Researcher: The target is a lipocalin-like domain-containing protein from Bacteroidota.

Target sequence: MSNSLVGQWRADVNDNSTMNLYGDIIMEFQPNGNLIYTVFEEGNKSIIYLNYEIVDNYLITDQPSEPKKEITAFRLVDSTLELNYDGNKSVFIRIK

Starting nanobody, numbered sequentially: EVQLVESGGGLVQPGGSLRLSCAASGGTVSSYVIGWFRQAPGKEREFVAAIRQSRGSTAYADSVKGRFTISADNSKNTAYLQMNSLKPEDTAVYYCAKLGILWFRDWGQGTLVTVSS

Folding the sequences together gives this model.
Amino acid sequence: MSNSLVGQWRADVNDNSTMNLYGDIIMEFQPNGNLIYTVFEEGNKSIIYLNYEIVDNYLITDQPSEPKKEITAFRLVDSTLELNYDGNKSVFIRIK
Amino acid sequence: EVQLVESGGGLVQPGGSLRLSCAASGGTVSSYVIGWFRQAPGKEREFVAAIRQSRGSTAYADSVKGRFTISADNSKNTAYLQMNSLKPEDTAVYYCAKLGILWFRDWGQGTLVTVSS
């Protein structure tokens, strides 16, 4: 159903850590539990399809093509999505 | 499924150097973001360094900048962490991992680095 992550989020180009690790990407969280992960690199785009769930402040994702659940702490502040792993943070900005 | 195996750990004196290796199988190291992490006894695992060859970029924790260098040799399908000017606080089990979609995964078993006189 609808949740706080539904929409589109782009890696924050002003956050060097996010850009160095992830590059130019968009995550789209759909209400039906689908996550569409789009990577833009060198004029190309690649799309990865995942399933996701939200439990409290944790995002649980599973990639059907390479099944392995990942659990990620997240924090929403206005139009900013922070993903936290092992004391490290990546930053995404809502674009839809 | 990629498998990563760390090696090169050992006992070294302060100010010494070591090179850690992260050998990959079941995948190609140049296609991934490979990262090094470390965990000292009683502490949480912390990020050390990462390399993304497709963008020619590297990232380092502030505590290791200028002392550690991450690199890769695609002909050996191996990433490396060159550690110079080692300090006792660098003592830890060092792990390599591949960046998944949201964070690092496919962790190796770790290799112990002890910096002590």

Modeller: Every structure and outcome here is a computational prediction, not a measurement.

Researcher: Does Ser57Ala + Leu99Arg improve the nanobody's binding?

Modeller: Yes, predicted binding improves, making this the best design so far. The starting nanobody has no reliable placement on the target. Now Ala57 in CDR2 rests against target Asn20, while Arg99 in CDR3 lies against target Tyr22 and hydrogen-bonds to Tyr37 and the Leu21 backbone. Leucine's side chain cannot form such bonds, though either substitution could be responsible.

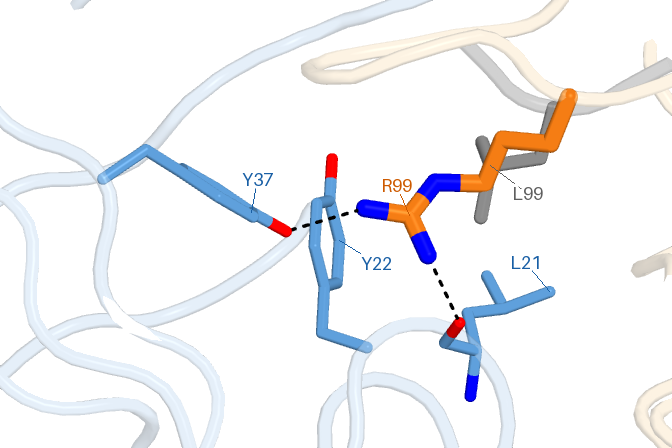
Leu99Arg beside target Leu21, Tyr22 and Tyr37, with the old side chain gray, the new one orange and target residues blue. In every panel, a dashed line is a polar contact in that particular model; the description keeps to bonds found in a majority of the models.

Researcher: Could Arg99Ile + Trp103Lys cost that design some grip?

Modeller: Yes, the predicted grip loosens, and the placement becomes uncertain. Isoleucine cannot replace arginine's hydrogen bonds. Lysine lacks the broad ring of Trp103 in CDR3, which touched target Leu21, Tyr85 and Asn88 and hydrogen-bonded to Asp86. Either loss could matter.

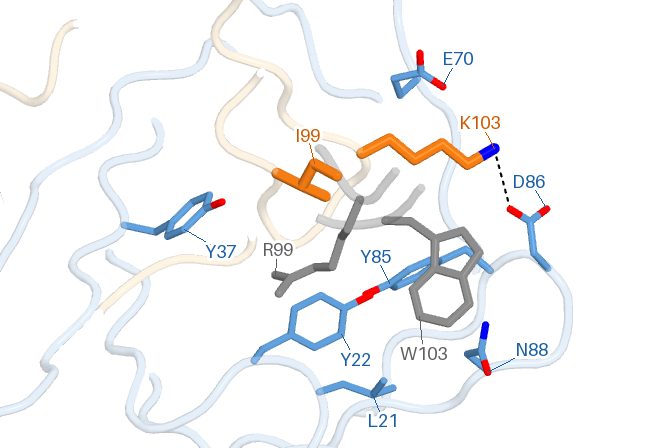
Arg99Ile + Trp103Lys with target Leu21, Tyr22, Tyr37, Glu70, Tyr85, Asp86 and Asn88.

Researcher: How does Val33Gln + Thr58Gly affect the favourability of binding?

Modeller: It goes down in the prediction. Val33 in CDR1 grazed target Leu21, and the Thr58 backbone in CDR2 hydrogen-bonded to target Asn20. Neither replacement keeps a steady contact, perhaps partly because glycine loosens the backbone. Despite gains elsewhere, the framework's Phe37 and Phe47 also lose hold of target Asp86.

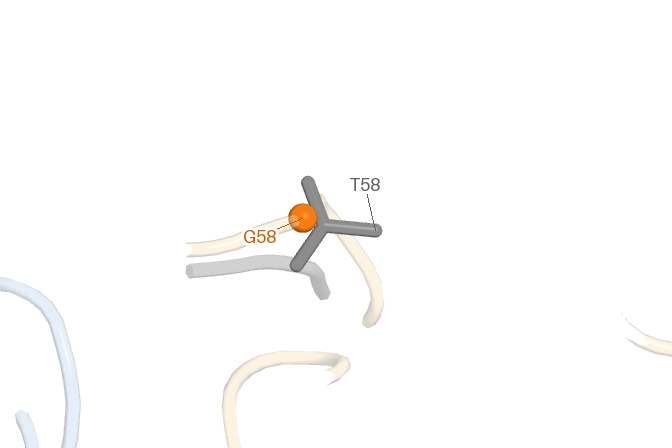
Thr58Gly, with the old binder overlaid on the new pose and no target residue near enough to draw.

Researcher: Does Ile101Leu + Arg105Ile hurt binding?

Modeller: Yes, it is predicted to hurt badly, leaving no dependable pose. In CDR3, Ile101 sat against target Tyr37, Ile48 and Leu50, while Arg105 formed salt bridges with target Glu66 and Glu70. Leucine branches differently and isoleucine has no charge, so shape, charge or both may be responsible.

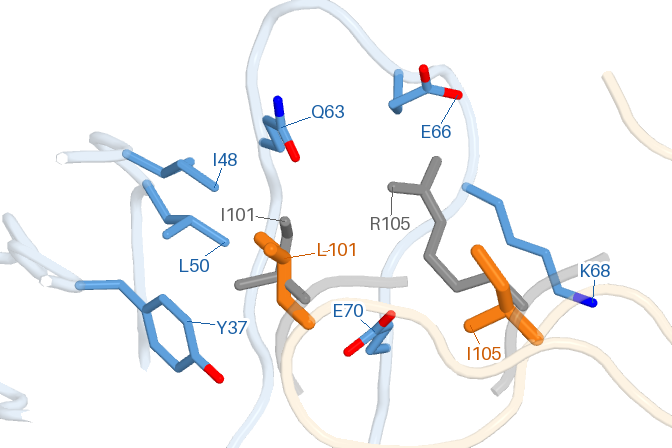
Ile101Leu + Arg105Ile with target Tyr37, Ile48, Leu50, Glu66, Lys68 and Glu70.

Researcher: Does Arg99Met + Trp103Pro bind better than the best design so far?

Modeller: No, predicted binding declines sharply, and no convincing complex emerges. Methionine has length but lacks the polar tip with which Arg99 bonded to target Leu21 and Tyr37. Proline removes the large ring at 103 and restricts the loop's backbone.

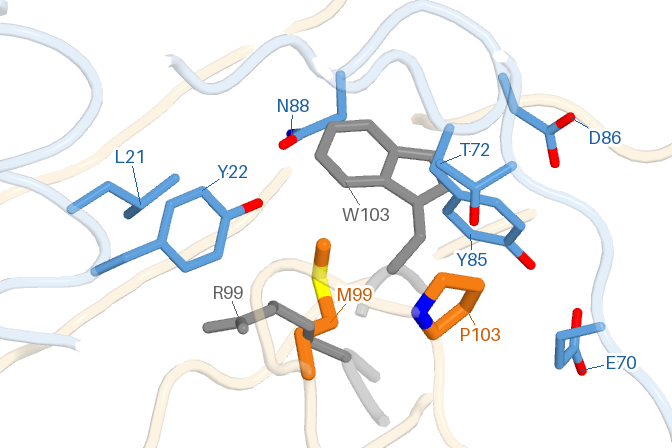
Arg99Met + Trp103Pro with target Leu21, Tyr22, Tyr85, Asp86 and Asn88.

Researcher: Could Thr58Leu + Leu102Val weaken the grip?

Modeller: Yes, the modelled grip loosens greatly, with no settled pose. Leu102 in CDR3 nestled against target Tyr37 and Thr61, its backbone bonding to Tyr22 and Tyr85. Shorter valine may fit poorly there, but the change at 58, whose backbone held target Asn20, could also contribute.

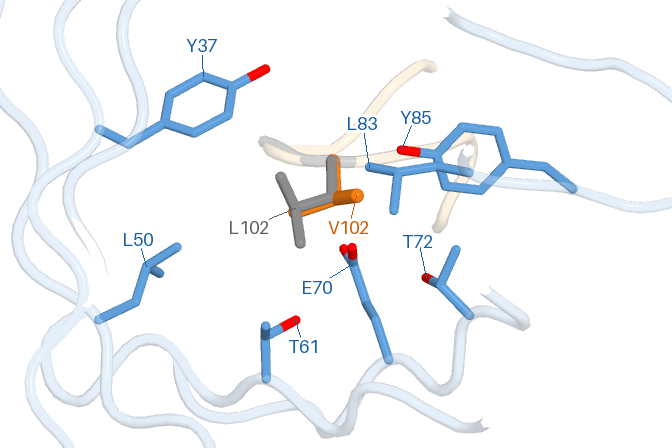
Leu102Val amid target Tyr37, Leu50, Thr61, Glu70, Leu83 and Tyr85.

Researcher: What does Gln53Val do to the favourability of binding?

Modeller: Predicted favourability goes up, so Val53 joins Ala57 and Arg99 in the best design so far. Neither side chain at this CDR2 position touches the target steadily. The nanobody's Trp103 gains a backbone hydrogen bond to target Glu70, while its Arg52 loses bonds to the target's Leu21 and Tyr22 backbones. These contacts do not clearly explain the gain.

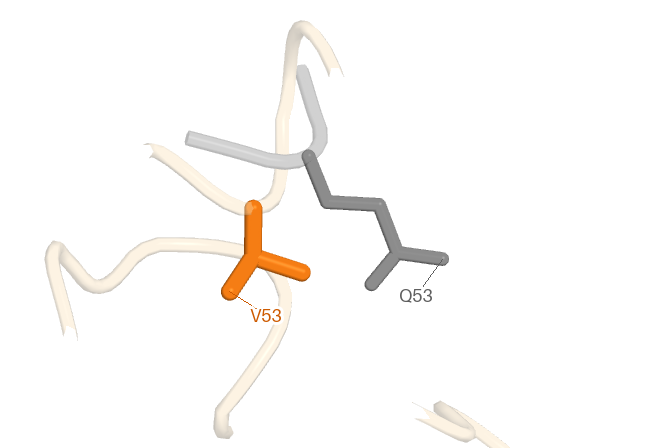
Gln53Val, with no target residue near enough to draw.

Researcher: Does Arg99Pro + Trp103Met hurt binding?

Modeller: Yes, the predicted harm is large, and the nanobody has no reliable placement. Proline cannot reproduce Arg99's bond to the target's Leu21 backbone, and methionine cannot reproduce Trp103's side-chain bond to target Asp86. With both positions changing together again, their effects remain entangled.

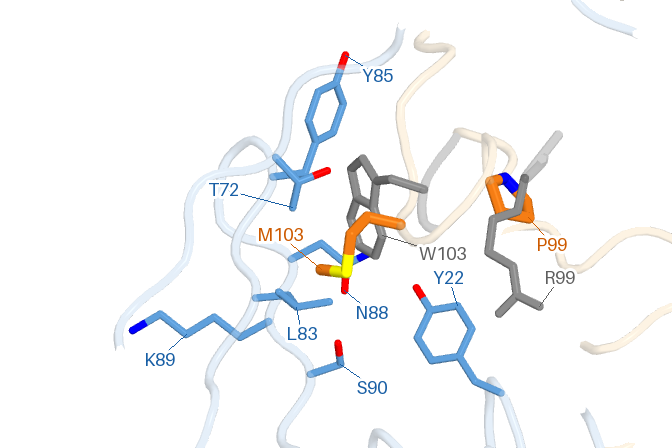
Arg99Pro + Trp103Met with target Tyr22, Leu83, Tyr85 and Asn88.

Researcher: Does Arg55Trp improve on the best design so far?

Modeller: No, predicted binding declines. Arg55 in CDR2 formed a salt bridge with target Glu41, whereas tryptophan finds no lasting contact. The nanobody's Arg105 also ends up near the like charge of target Lys68. This lone substitution suggests that the acidic patch prefers positive charge to aromatic bulk.

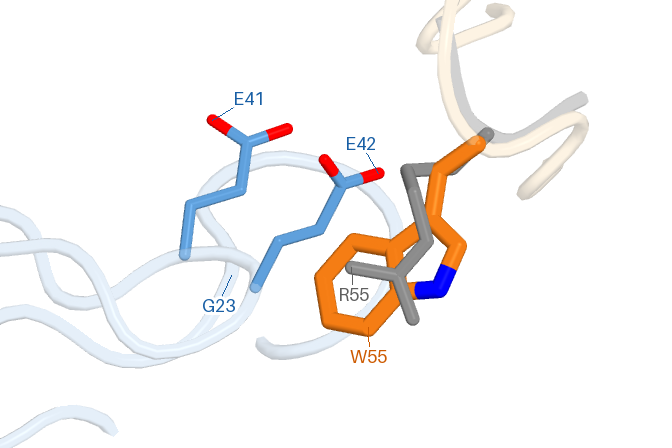
Arg55Trp near target Gly23, Glu41 and Glu42.

Researcher: Could Arg55Glu + Arg99Tyr cost some grip?

Modeller: Yes, the predicted grip is much looser, and the pose becomes uncertain. Glutamate puts a negative charge where Arg55 paired with target Glu41, which could repel. Tyrosine may also be too rigid to reach the target's Leu21 backbone as Arg99 did.

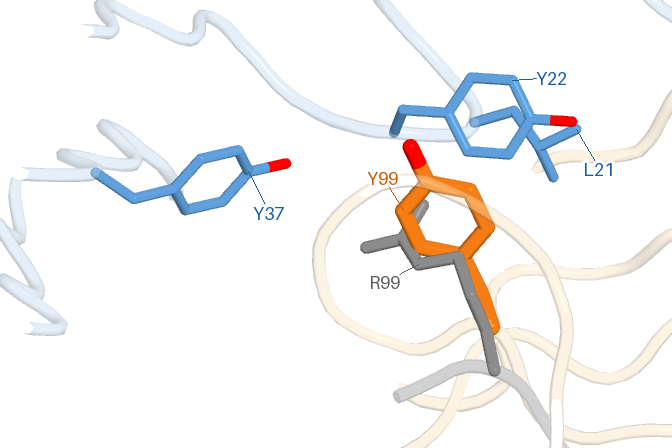
Arg99Tyr beside target Leu21, Tyr22 and Tyr37.

Researcher: How is the favourability of binding affected by Ile101Met + Asp106Gln?

Modeller: It is predicted to go down. Met101 keeps isoleucine's contacts with target Tyr37, Ile48 and Leu50, loses Gln63 and adds a backbone bond to Tyr37. Position 106 in CDR3 has no steady contact before or after. Methionine's flexibility might be a cost, but the contacts offer no clear explanation.

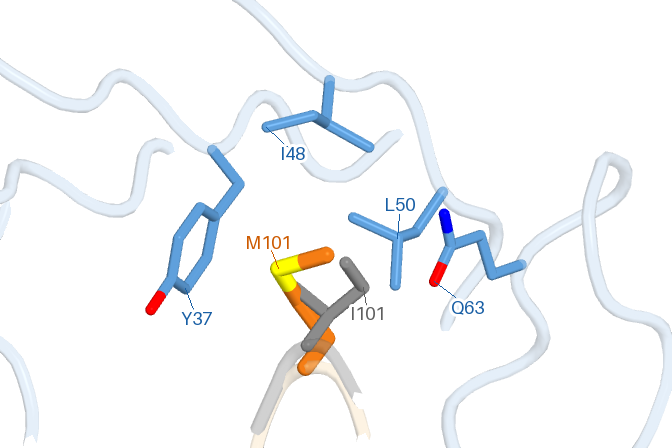
Ile101Met with target Tyr37, Ile48, Leu50 and Gln63.

Researcher: Does Trp103Ala + Arg105Ser hurt binding?

Modeller: Yes, it hurts predicted binding, and the nanobody shifts. Ala103 touches target Ile48 instead of the Tyr85 region. Ser105 only brushes target Gln63 and Glu66, losing arginine's salt bridge to the latter. CDR1 and CDR2 gain contacts around target Leu21 and Tyr22, but the framework releases target Asp86, suggesting that the shortened side chains no longer hold the original orientation.

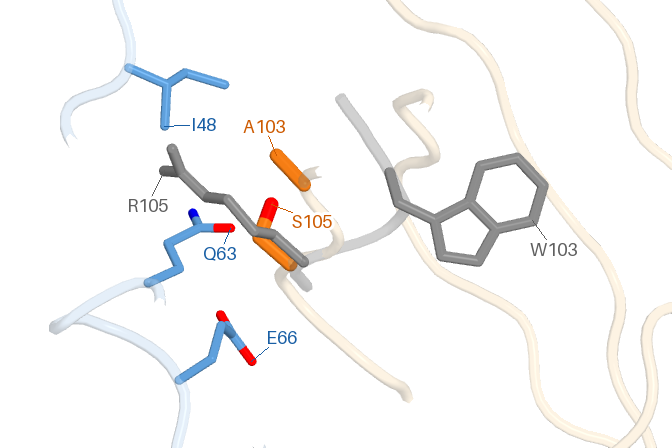
Trp103Ala + Arg105Ser near target Ile48, Gln63 and Glu66, with the old binder overlaid on the new pose.

Researcher: Does Ala59Tyr + Leu102Ile improve binding?

Modeller: No, computed binding declines. In CDR2, Ala59 touched target Leu21, whereas Tyr59 meets Ser17, and the nanobody's Ala57 and Thr58 lose target Asn20. Ile102 still touches target Tyr37 and Thr61 but loses backbone bonds to Glu70 and Tyr85. Extra bulk at 59 or altered branching at 102 could be the cause.

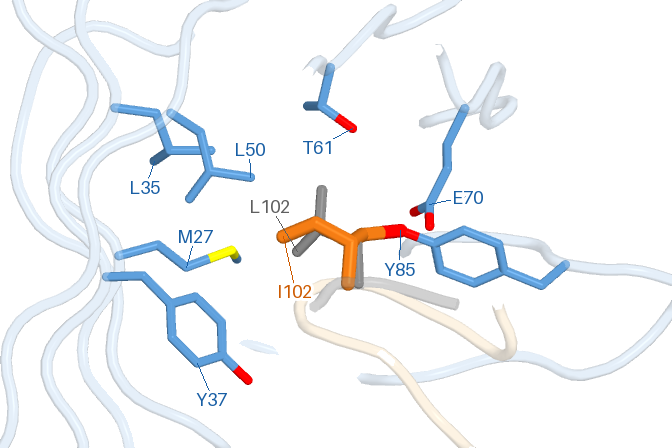
Leu102Ile amid target Met27, Leu35, Tyr37, Leu50, Thr61, Glu70 and Tyr85.

Researcher: Could Ile101Val + Trp103Thr loosen the grip?

Modeller: No, the predicted grip tightens greatly, and both enter the best design so far. Val101 retains target Tyr37, Ile48 and Leu50, drops Gln63 and adds a backbone bond to Glu70. Thr103 gives up tryptophan's contacts around target Asp86, keeping its backbone bond to Glu70 and resting against that residue. Framework Phe37 and Phe47 now reach target Tyr85. Compact, beta-branched residues may seat the loop better, though neither earns the credit alone. Tryptophan is evidently dispensable here.

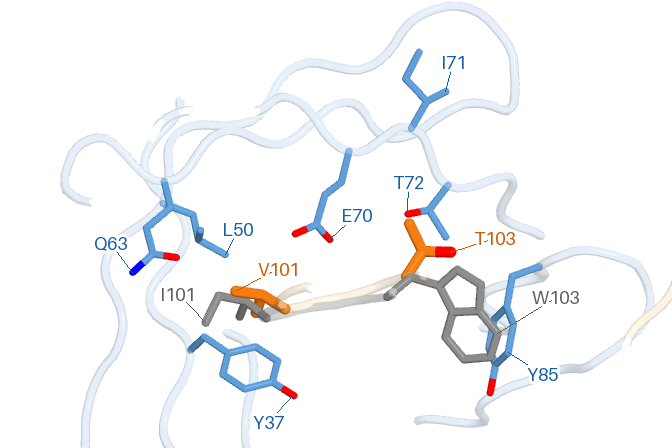
Ile101Val + Trp103Thr with target Tyr37, Leu50, Gln63, Glu70, Thr72 and Tyr85.

Researcher: How does Tyr32Trp + Phe104Tyr change the favourability of binding?

Modeller: It goes up in the prediction, and both are carried into the best design so far. Position 32 in CDR1 has no steady target contact either way. In CDR3, Tyr104 keeps phenylalanine's contact with target Tyr85 and adds packing and a hydrogen bond to Asn88. The added hydroxyl plausibly helps, although an indirect effect of Trp32 remains possible.

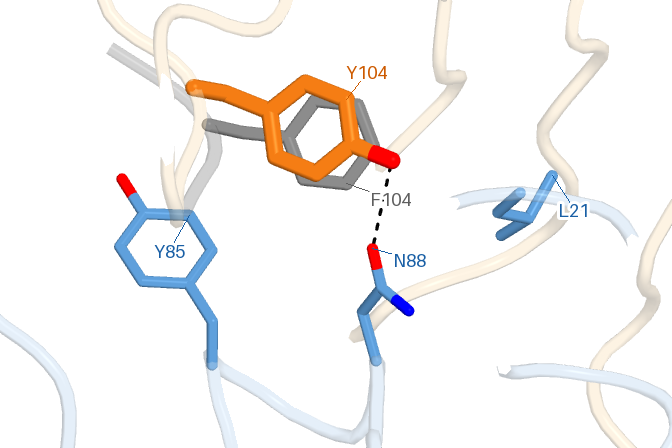
Phe104Tyr with target Leu21, Tyr85 and Asn88.

Researcher: Does Leu102Phe hurt binding?

Modeller: Yes, it is predicted to hurt considerably. Phenylalanine keeps leucine's contacts and additionally reaches target Met27, Leu35, Leu50 and Leu83. However, framework Phe37 and Arg45 lose target Tyr85, and Phe47 loses its backbone bond to target Asp86. The larger ring may fill the pocket at the expense of the surrounding interface.

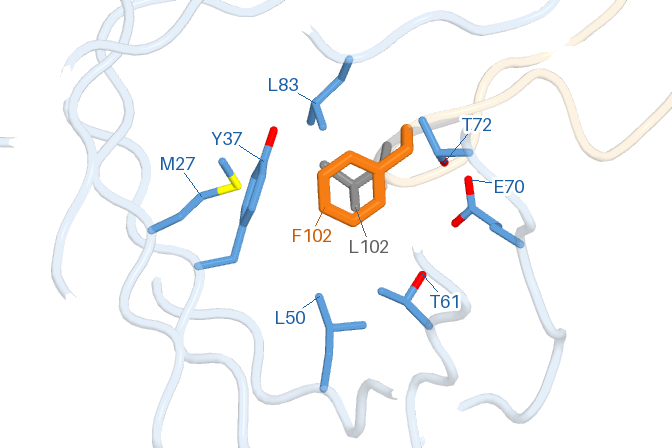
Leu102Phe amid target Met27, Tyr37, Leu50, Thr61, Glu70, Thr72 and Leu83.

Researcher: Which design is best overall?

Modeller: The one carrying Tyr32Trp + Gln53Val + Ser57Ala + Leu99Arg + Ile101Val + Trp103Thr + Phe104Tyr. It has a confidently modelled interface and far better predicted binding than the start.

Final sequence: EVQLVESGGGLVQPGGSLRLSCAASGGTVSSWVIGWFRQAPGKEREFVAAIRVSRGATAYADSVKGRFTISADNSKNTAYLQMNSLKPEDTAVYYCAKRGVLTYRDWGQGTLVTVSS

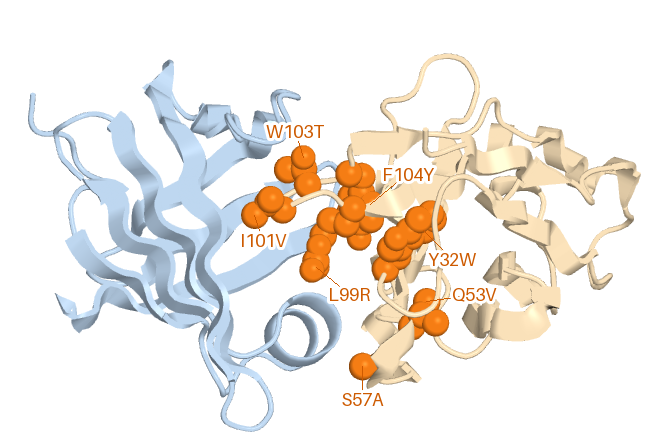
The final complex, with the target pale blue, the binder pale orange and side chains that differ from the start as orange spheres.

Researcher: What does this target want from a binder?

Modeller: The predictions favour a CDR3 with compact hydrophobic residues between polar anchors. Nanobody Val101 and Leu102 cover the patch around target Tyr37, and Thr103 bonds to target Glu70. Arg99 holds the target's Leu21 backbone, Tyr104 meets its Tyr85 and Asn88, and Arg105 and Asp106 pair with its Glu70 and Lys68.

In CDR2, they favour positive charge at 55, facing target Glu41 and Glu42, and Ala57, Thr58 and Ala59 against the target helix containing Asn20 and Leu21. Framework Phe37, Arg45 and Phe47 should stay engaged around target Tyr85 and Asp86.

The clearest things to avoid are phenylalanine at 102 and trading the charge at 55 for aromatic bulk. Replacing Arg99, Arg105 or Thr58 also looks unfavourable, although that evidence comes only from paired substitutions.